The target was 6-carboxy-5,6,7,8-tetrahydropterin synthase, from bacteria.

Target sequence: MANIYTDSMYEVTVQHTFSAAHAITLGGQAEPIHGHDWRVHVTLAGQSLDDDGLLCDFHAVEEALGAICQPFHNRSLNEITPFDRLNPTAELVARHIADRLALSKALSSDRLHIASVSVEEAPGCTATYRPERRP

Starting minibinder sequence: GIVVDIEARQNGDKYFAAIMARPEDAPIIEYEGDSQFSDELKKKIIDILDIDNNGLASKENIEENKDEITELVKKEIEEQLKEQ

In silico complex, binder last:
């Protein structure tokens, strides 16, 4: 059955914030280090609910997201893998968070996948990463 | 071939297993990370590493199973490339 075309989807979004600095290299030139309050939204999706009518446990997802973001808090992102090798852009921070969440046991349900991770670096400046689903 | 990097990133008493895979001639920015792996591969990795609800495992589990995880990831990426 081609579920993407015929079935309804539920989505839930979990939010977390952290304060961190980063420095971006543009065209070979390092920009000065800047601090931001980063706002993260993780959207999970699935087609079915459990017997209690829930897609997932919000608290478990919040805790996992918090654990992923905790090493960034009050630090320079440039010091933290993979940003010692890659620019810590909002795009790549979103991808990093998706990658860390992908192996969380809180998200290991067959009914559930990461639809997107959005990272707001500054008000109105949001990057979104949408991992490709590969069942 | 395929290069697979597996790094244990400490978080308190436990560790994230950061997995990045790419063809050896591709730049690092083109890596495939954990979120791009199939549901089947992700479940296997979670089971092998005994990953908890926060995405964390012991350093010992990550280090002792690197070779097995590497081979599973290489196999999946090679299959993906054949389908292109």
């Amino acid at each position: 059955m081609a579920n993407i075309y015929t079935d309804s989807m539920y989505e839930v979004t979990v939010q977390h914030t952290f304060s961190a600095a980063h420095a971006i290299t543009l065209g070979g030139q390092a920009e000065p280090i800047h601090g931001h309050d980063w706002r993260v939204h993780v959207t999970l999706a699935g087609q079915s609910l459990d017997d209690d009518g829930l897609l997932c446990d919000f608290h478990a997802v919040e805790e996992a997201l918090g654990a992923i973001c905790q090493p960034f808090h009050n630090r320079s992102l440039n010091e933290i893998t993979p940003f010692d090798r890659l620019n810590p852009t909002a795009e790549l921070v979103a991808r990093h968070i998706a990658d860390r969440l992908a192996l969380s046991k809180a998200l290991s349900s067959d009914r559930l996948h990461i639809a997107s991770v959005s990272v707001e670096e500054a008000p109105g400046c949001t990057a979104t990463y949408r991992p490709e689903r590969r069942p | 071939g395929i290069v697979v990097d597996i790094e244990a990133r400490q978080n308190g008493d436990k560790y994230f297993a950061a997995i990045m895979a790419r063809p050896e001639d591709a730049p690092i920015i083109e890596y495939e990370g954990d979120s791009q792996f199939s549901d089947e591969l992700k479940k296997k990795i979670i089971d092998i590493l005994d990953i908890d609800n926060n995405g964390l495992a012991s350093k010992e589990n990550i280090e002792e199973n690197k070779d097995e995880i590497t081979e599973l990831v290489k196999k999946e990426i090679e299959e993906q490339l054949k389908e292109q």

All structures and outcomes described here are a model's predictions, plausible but never checked by measurement.

The first mutant carried Glu32Phe, at a binder loop position where the glutamate formed a salt bridge with target Arg134. Due to this edit, the predicted interaction was greatly reinforced, and the mutant became the working design. The phenylalanine only grazed target Arg95, while binder Glu83 picked up a salt bridge to Arg134. Binder Glu7 lost its salt bridge to target Arg85, and binder Gln36 its backbone hydrogen bond to Arg134. The ring's own contact hardly explains so large a gain, which may have come from the loop and its surroundings settling differently.

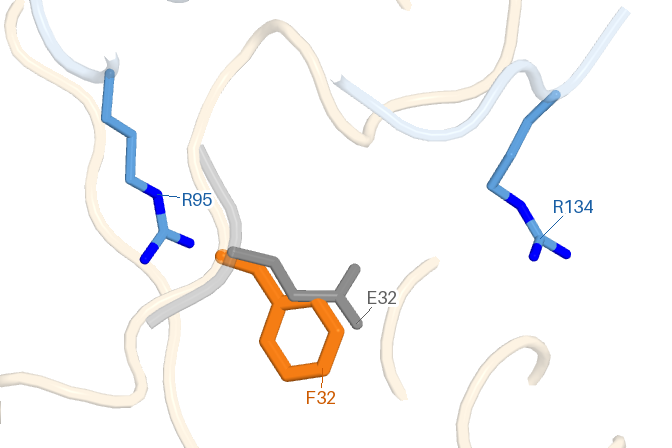
Glu32Phe is shown with target Arg95 and Arg134, with the old side chain in gray, the new one in orange and the target's residues in blue. Dashes in these pictures mark polar contacts in a single prediction; the description keeps to bonds found in a majority of the models.

Arg9Glu reversed a charge on the binder's first strand, where the arginine lay against target Thr81, hydrogen-bonded to it and made a salt bridge with target Asp84. The modelled interface after this edit was plausibly far less stable, so Arg9 stayed. The mutant could not be placed on the target with confidence, leaving no new contacts to inspect. A glutamate would probably have turned the attraction to Asp84 into repulsion, and may have been too short to reach Thr81.

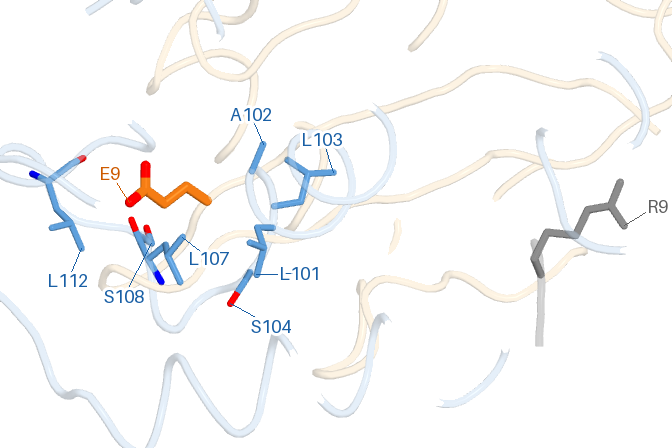
Arg9Glu is overlaid on the working design's pose, with target Leu101 to Ser104, Leu107, Ser108 and Leu112 drawn.

Glu83Asp shortened the side chain in the binder's second helix that now paired with target Arg134. Against the working design, this mutant lost on predicted affinity and was set aside. The aspartate kept the negative charge but held no lasting contact with the target. Its shorter reach may have contributed, as may aspartate's poorer fit in a helix, so the missing salt bridge need not be the whole explanation.

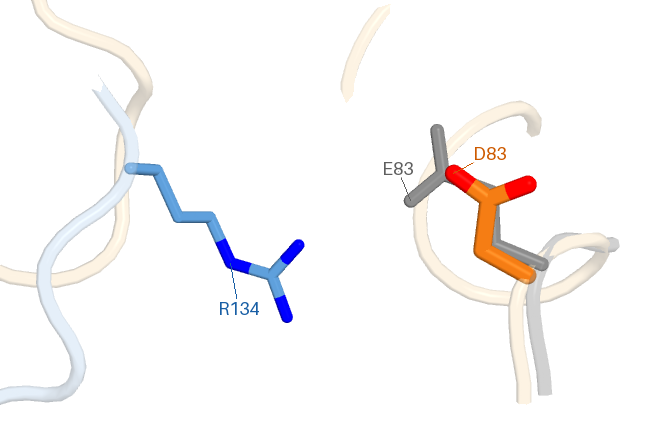
Glu83Asp is shown with target Arg134.

Ile46Tyr put an aromatic ring in the binder's first helix, where the isoleucine rested against target Leu103. When it came to this edit, computed binding got much worse, and the isoleucine was retained. No reliable arrangement of the complex emerged. Tyrosine is larger and ends in a polar hydroxyl, so it plausibly did not fit among the binder side chains gathered around Leu103.

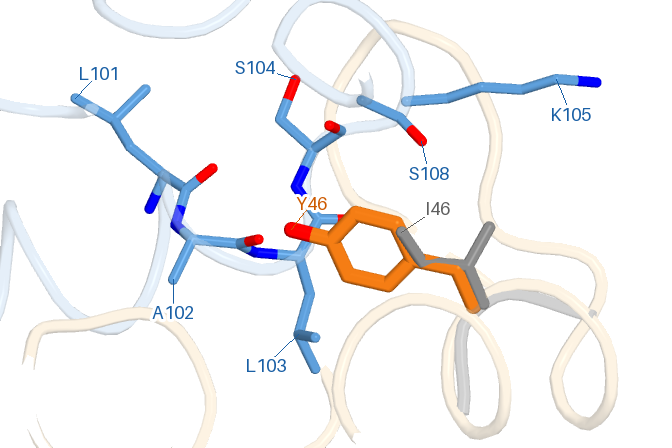
Ile46Tyr is overlaid on the working design's pose, with target Leu101 to Lys105 and Ser108 drawn.

Ile51Lys altered a binder loop residue that also leaned on target Leu103. The change severely hurt predicted binding and was dropped. Again the model gave no trustworthy placement of the binder. The likely cost was that of bringing a charge into a hydrophobic contact, since lysine's amino group needs water or a polar partner, and a leucine side chain offers neither.

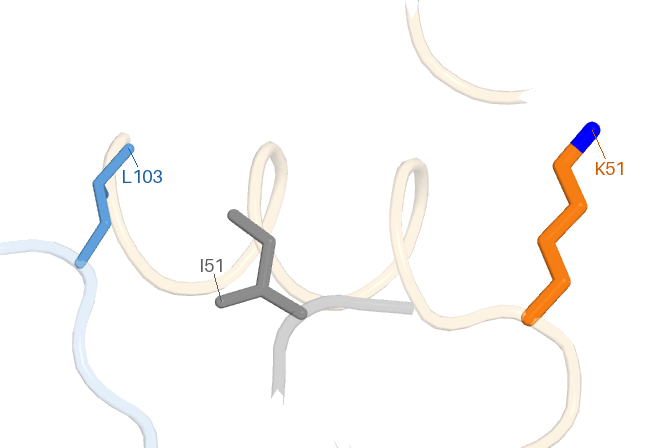
Ile51Lys is overlaid on the working design's pose beside target Leu103.

Ala18Asp added a charge to the binder's second strand, where the alanine only brushed target Thr81 and Arg100. Due to this edit, the modelled interaction was reinforced, and Asp18 joined Phe32 in the working design. The aspartate formed a salt bridge with Arg100. Elsewhere, binder Arg9 stopped packing against Thr81, and binder Asn53 traded a backbone hydrogen bond to target Ser104 for a bond to the backbone of target Ala106. The gain probably came from giving a nearly idle position a charge complementary to its neighbour across the interface.

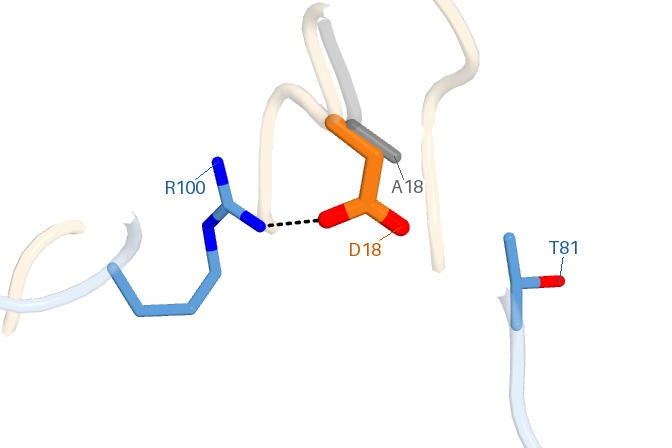
Ala18Asp is shown with target Thr81 and Arg100.

Asp34Pro replaced a well-connected binder loop residue, which packed against target Asp99 and Leu103, made a backbone hydrogen bond to Asp99 and formed a salt bridge with target Arg100. The predicted interface afterwards was plausibly more stable, and the edit was carried forward. Proline kept the packing but gave up both polar links. Binder Ile46 gained contact with target Lys105, while binder Arg9 hydrogen-bonded to target Thr81 and no longer sat near the like charge of Arg100. Proline restricts the backbone and may have held the loop in a suitable shape, with binder Asp18 already supplying a partner for Arg100.

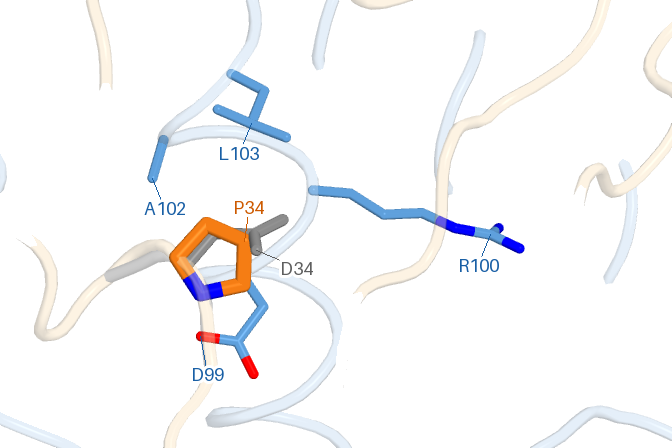
Asp34Pro is shown with target Asp99, Arg100, Ala102 and Leu103.

Phe37Met exchanged a ring for a flexible chain at a binder loop position that scarcely reached target Arg134. Against the working design, the mutant tied on computed affinity and was not adopted. Methionine's contact with Arg134 was just as faint, which suggests that neither side chain contributed much directly. A hydrogen bond appeared between binder Tyr31 and target Asp99, and a salt bridge between binder Asp39 and target Arg133, without evident benefit.

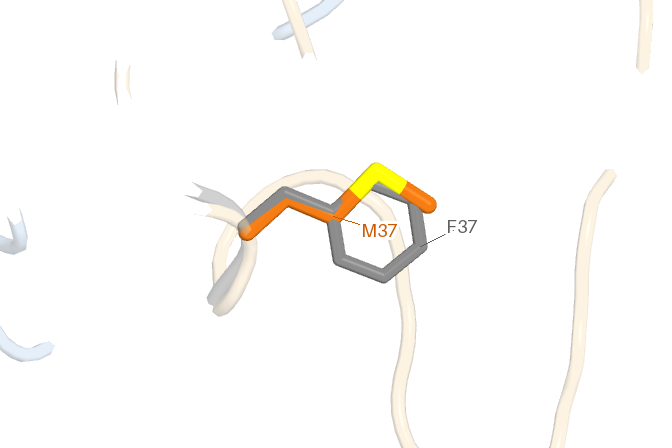
Phe37Met is shown with no target residue near enough to draw.

Ile29Thr made a binder loop residue smaller and more polar where it had nestled against target Leu86. As for predicted binding, it stayed about where it was, and Ile29 remained. Threonine only skimmed target Leu86 and Arg95. Binder Met20 also lost its packing with target Pro82, binder Gln80 lost its hydrogen bond to target Arg134, and binder Arg22 was no longer close to the like-charged target Arg85. Either these contacts mattered little, or reduced repulsion offset their loss.

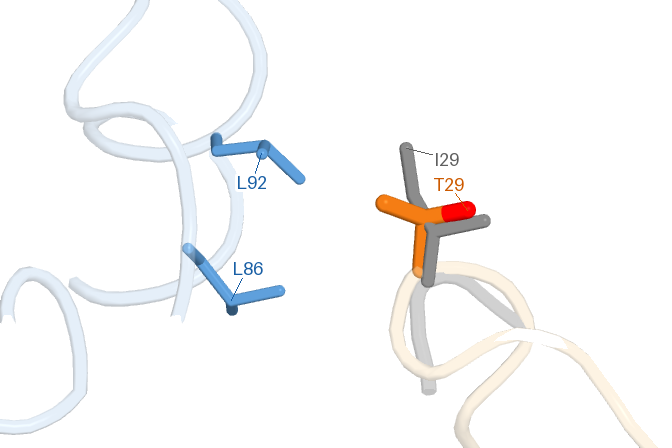
Ile29Thr is shown with target Leu86 and Leu92.

Gln80Asn shortened an amide in the binder's second helix that both touched and hydrogen-bonded to target Arg134. The change was about neutral for modelled binding and was not kept. Asparagine hardly reached Arg134, and binder Glu83 lost its salt bridge to that residue too. Those links therefore looked dispensable here, a reason not to blame the Glu83Asp result on a broken salt bridge alone.

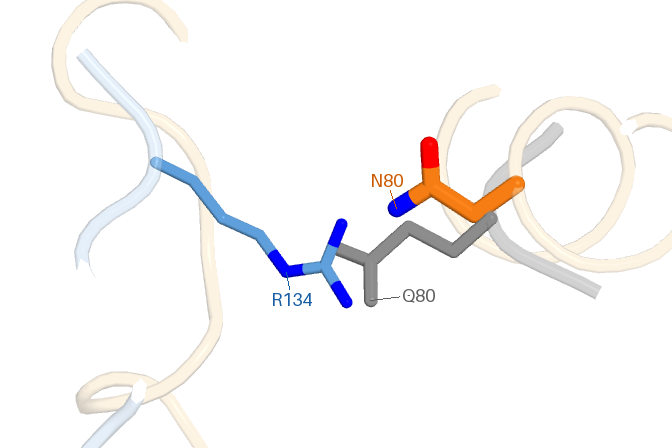
Gln80Asn is shown with target Arg134.

Gln36Asn made the same substitution in a binder loop, where the glutamine hydrogen-bonded to target Arg95. The predicted interaction was essentially undisturbed by the edit, and Gln36 stayed. Asparagine kept that bond and added one to target Tyr129, while packing was lost between binder Met20 and target Pro82 and between binder Tyr31 and target Leu86. The gain and the losses may have cancelled.

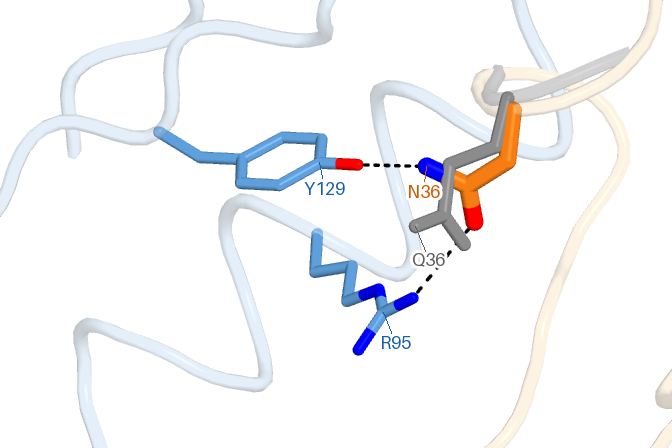
Gln36Asn is shown with target Arg95 and Tyr129.

Asp5Asn removed a charge from the binder's first strand, where the aspartate formed a salt bridge with target Arg85. The computed interface after this edit was plausibly as stable as before, and the working design was unchanged. Asparagine found no persistent partner on the target. Salt bridges open to water often contribute little, because water solvates the separated charges well, and this may have been such a case.

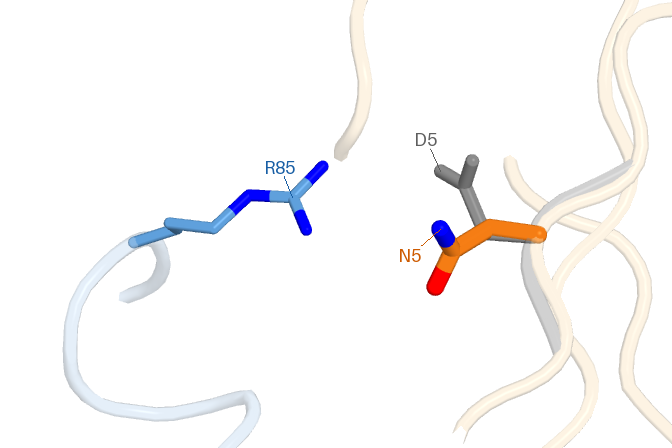
Asp5Asn is shown with target Arg85.

Met20Tyr introduced a ring on the binder's second strand, where methionine lay against target Pro82. Compared with the working design, this mutant roughly tied on predicted affinity and was left behind. Tyrosine packed against the same proline, binder Glu7 regained its salt bridge to target Arg85, and binder Arg22 no longer crowded that arginine. Either side chain apparently served Pro82 adequately, and the better charge pairing around Arg85 seemed to count for little.

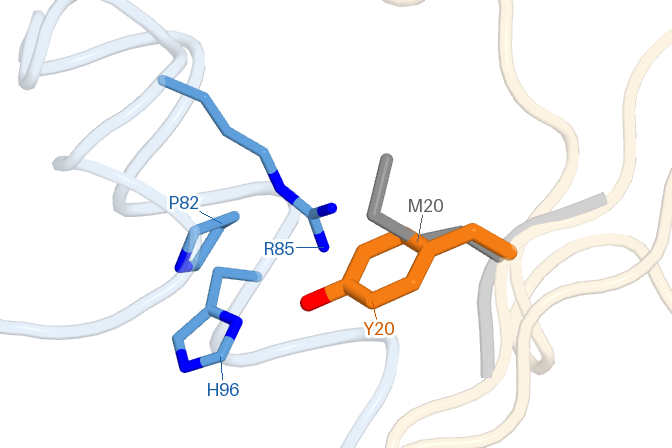
Met20Tyr is shown with target Pro82, Arg85 and His96.

Asn53Asp placed a charge on a binder loop residue that touched target Ala106 and hydrogen-bonded to its backbone. When it came to this edit, modelled binding stayed about level, so Asn53 was retained. Aspartate preserved both contacts and added a backbone-to-backbone hydrogen bond with Ala106. The two side chains are nearly the same shape, which may have mattered more here than charge.

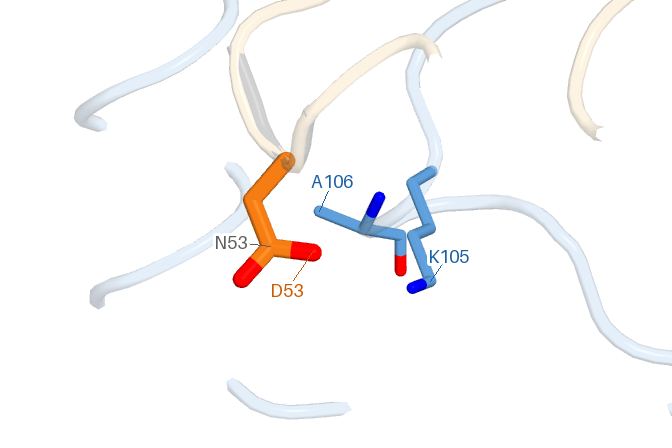
Asn53Asp is shown with target Lys105 and Ala106.

Pro34Arg returned to the binder loop position where proline rested on target Asp99 and Leu103. The change hurt predicted binding, and the proline stayed. Arginine kept that packing and made hydrogen bonds with Asp99, but it also pressed against target Arg100, bringing positive charges together. Binder Ile46 lost its contact with target Lys105, although binder Asp39 gained a salt bridge to target Arg133 and binder Arg22 drew clear of target Arg85. Repulsion probably contributed, and proline's advantage over both aspartate and arginine suggests that loop shape outweighed extra polar bonds.

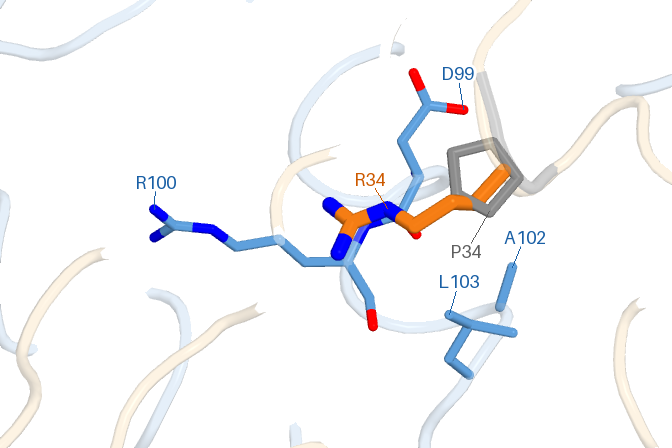
Pro34Arg is shown with target Asp99, Arg100, Ala102 and Leu103.

Asn54Asp changed a binder loop residue that sat against Ala64 and Ala67 in a target helix and hydrogen-bonded to the backbone of Ala64. The edit left the computed interaction largely undisturbed and was not carried forward. Aspartate kept only the Ala67 packing and lay near the like charge of target Glu63. Binder Asn53 regained its backbone hydrogen bond to target Ser104, binder Met20 came off target Pro82, and binder Arg22 moved away from target Arg85. These small shifts plausibly balanced out.

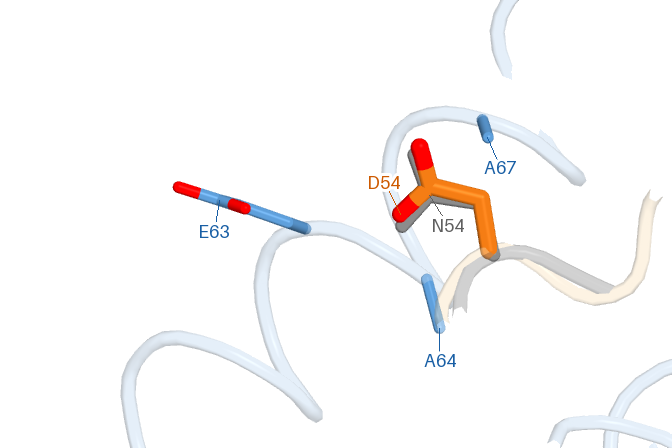
Asn54Asp is shown with target Glu63, Ala64 and Ala67.

The best design overall was Glu32Phe + Ala18Asp + Asp34Pro. It was predicted to bind far better than the starting design, and its interface was modelled with confidence.

Final sequence: GIVVDIEARQNGDKYFADIMARPEDAPIIEYFGPSQFSDELKKKIIDILDIDNNGLASKENIEENKDEITELVKKEIEEQLKEQ

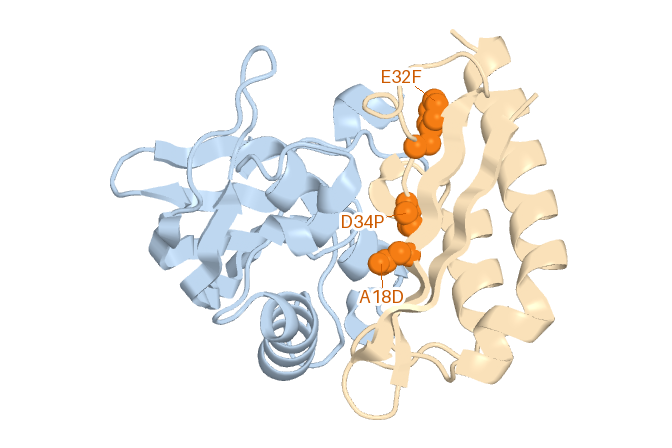
The whole final complex is shown with the target in pale blue, the binder in pale orange and the side chains from Glu32Phe + Ala18Asp + Asp34Pro as orange spheres.

Against this target, the predictions favor a binder that surrounds target Leu103 with compact hydrophobic side chains, notably binder Ile46 and Ile51, with a proline at binder position 34 beside target Asp99 and Leu103. They favor an acid at binder position 18 facing target Arg100, and an arginine at binder position 9 near target Thr81. In the binder they also prefer phenylalanine to glutamate at position 32 and glutamate to aspartate at position 83, though the contacts do not fully explain either preference. Binder positions 5, 20, 29, 36, 37, 53, 54 and 80 each tolerated the one alternative tried. The choices to avoid, as modelled, are a bulky tyrosine or a charged lysine in place of the isoleucines at 46 and 51, an acid at binder position 9, and a positive charge at binder position 34 next to target Arg100.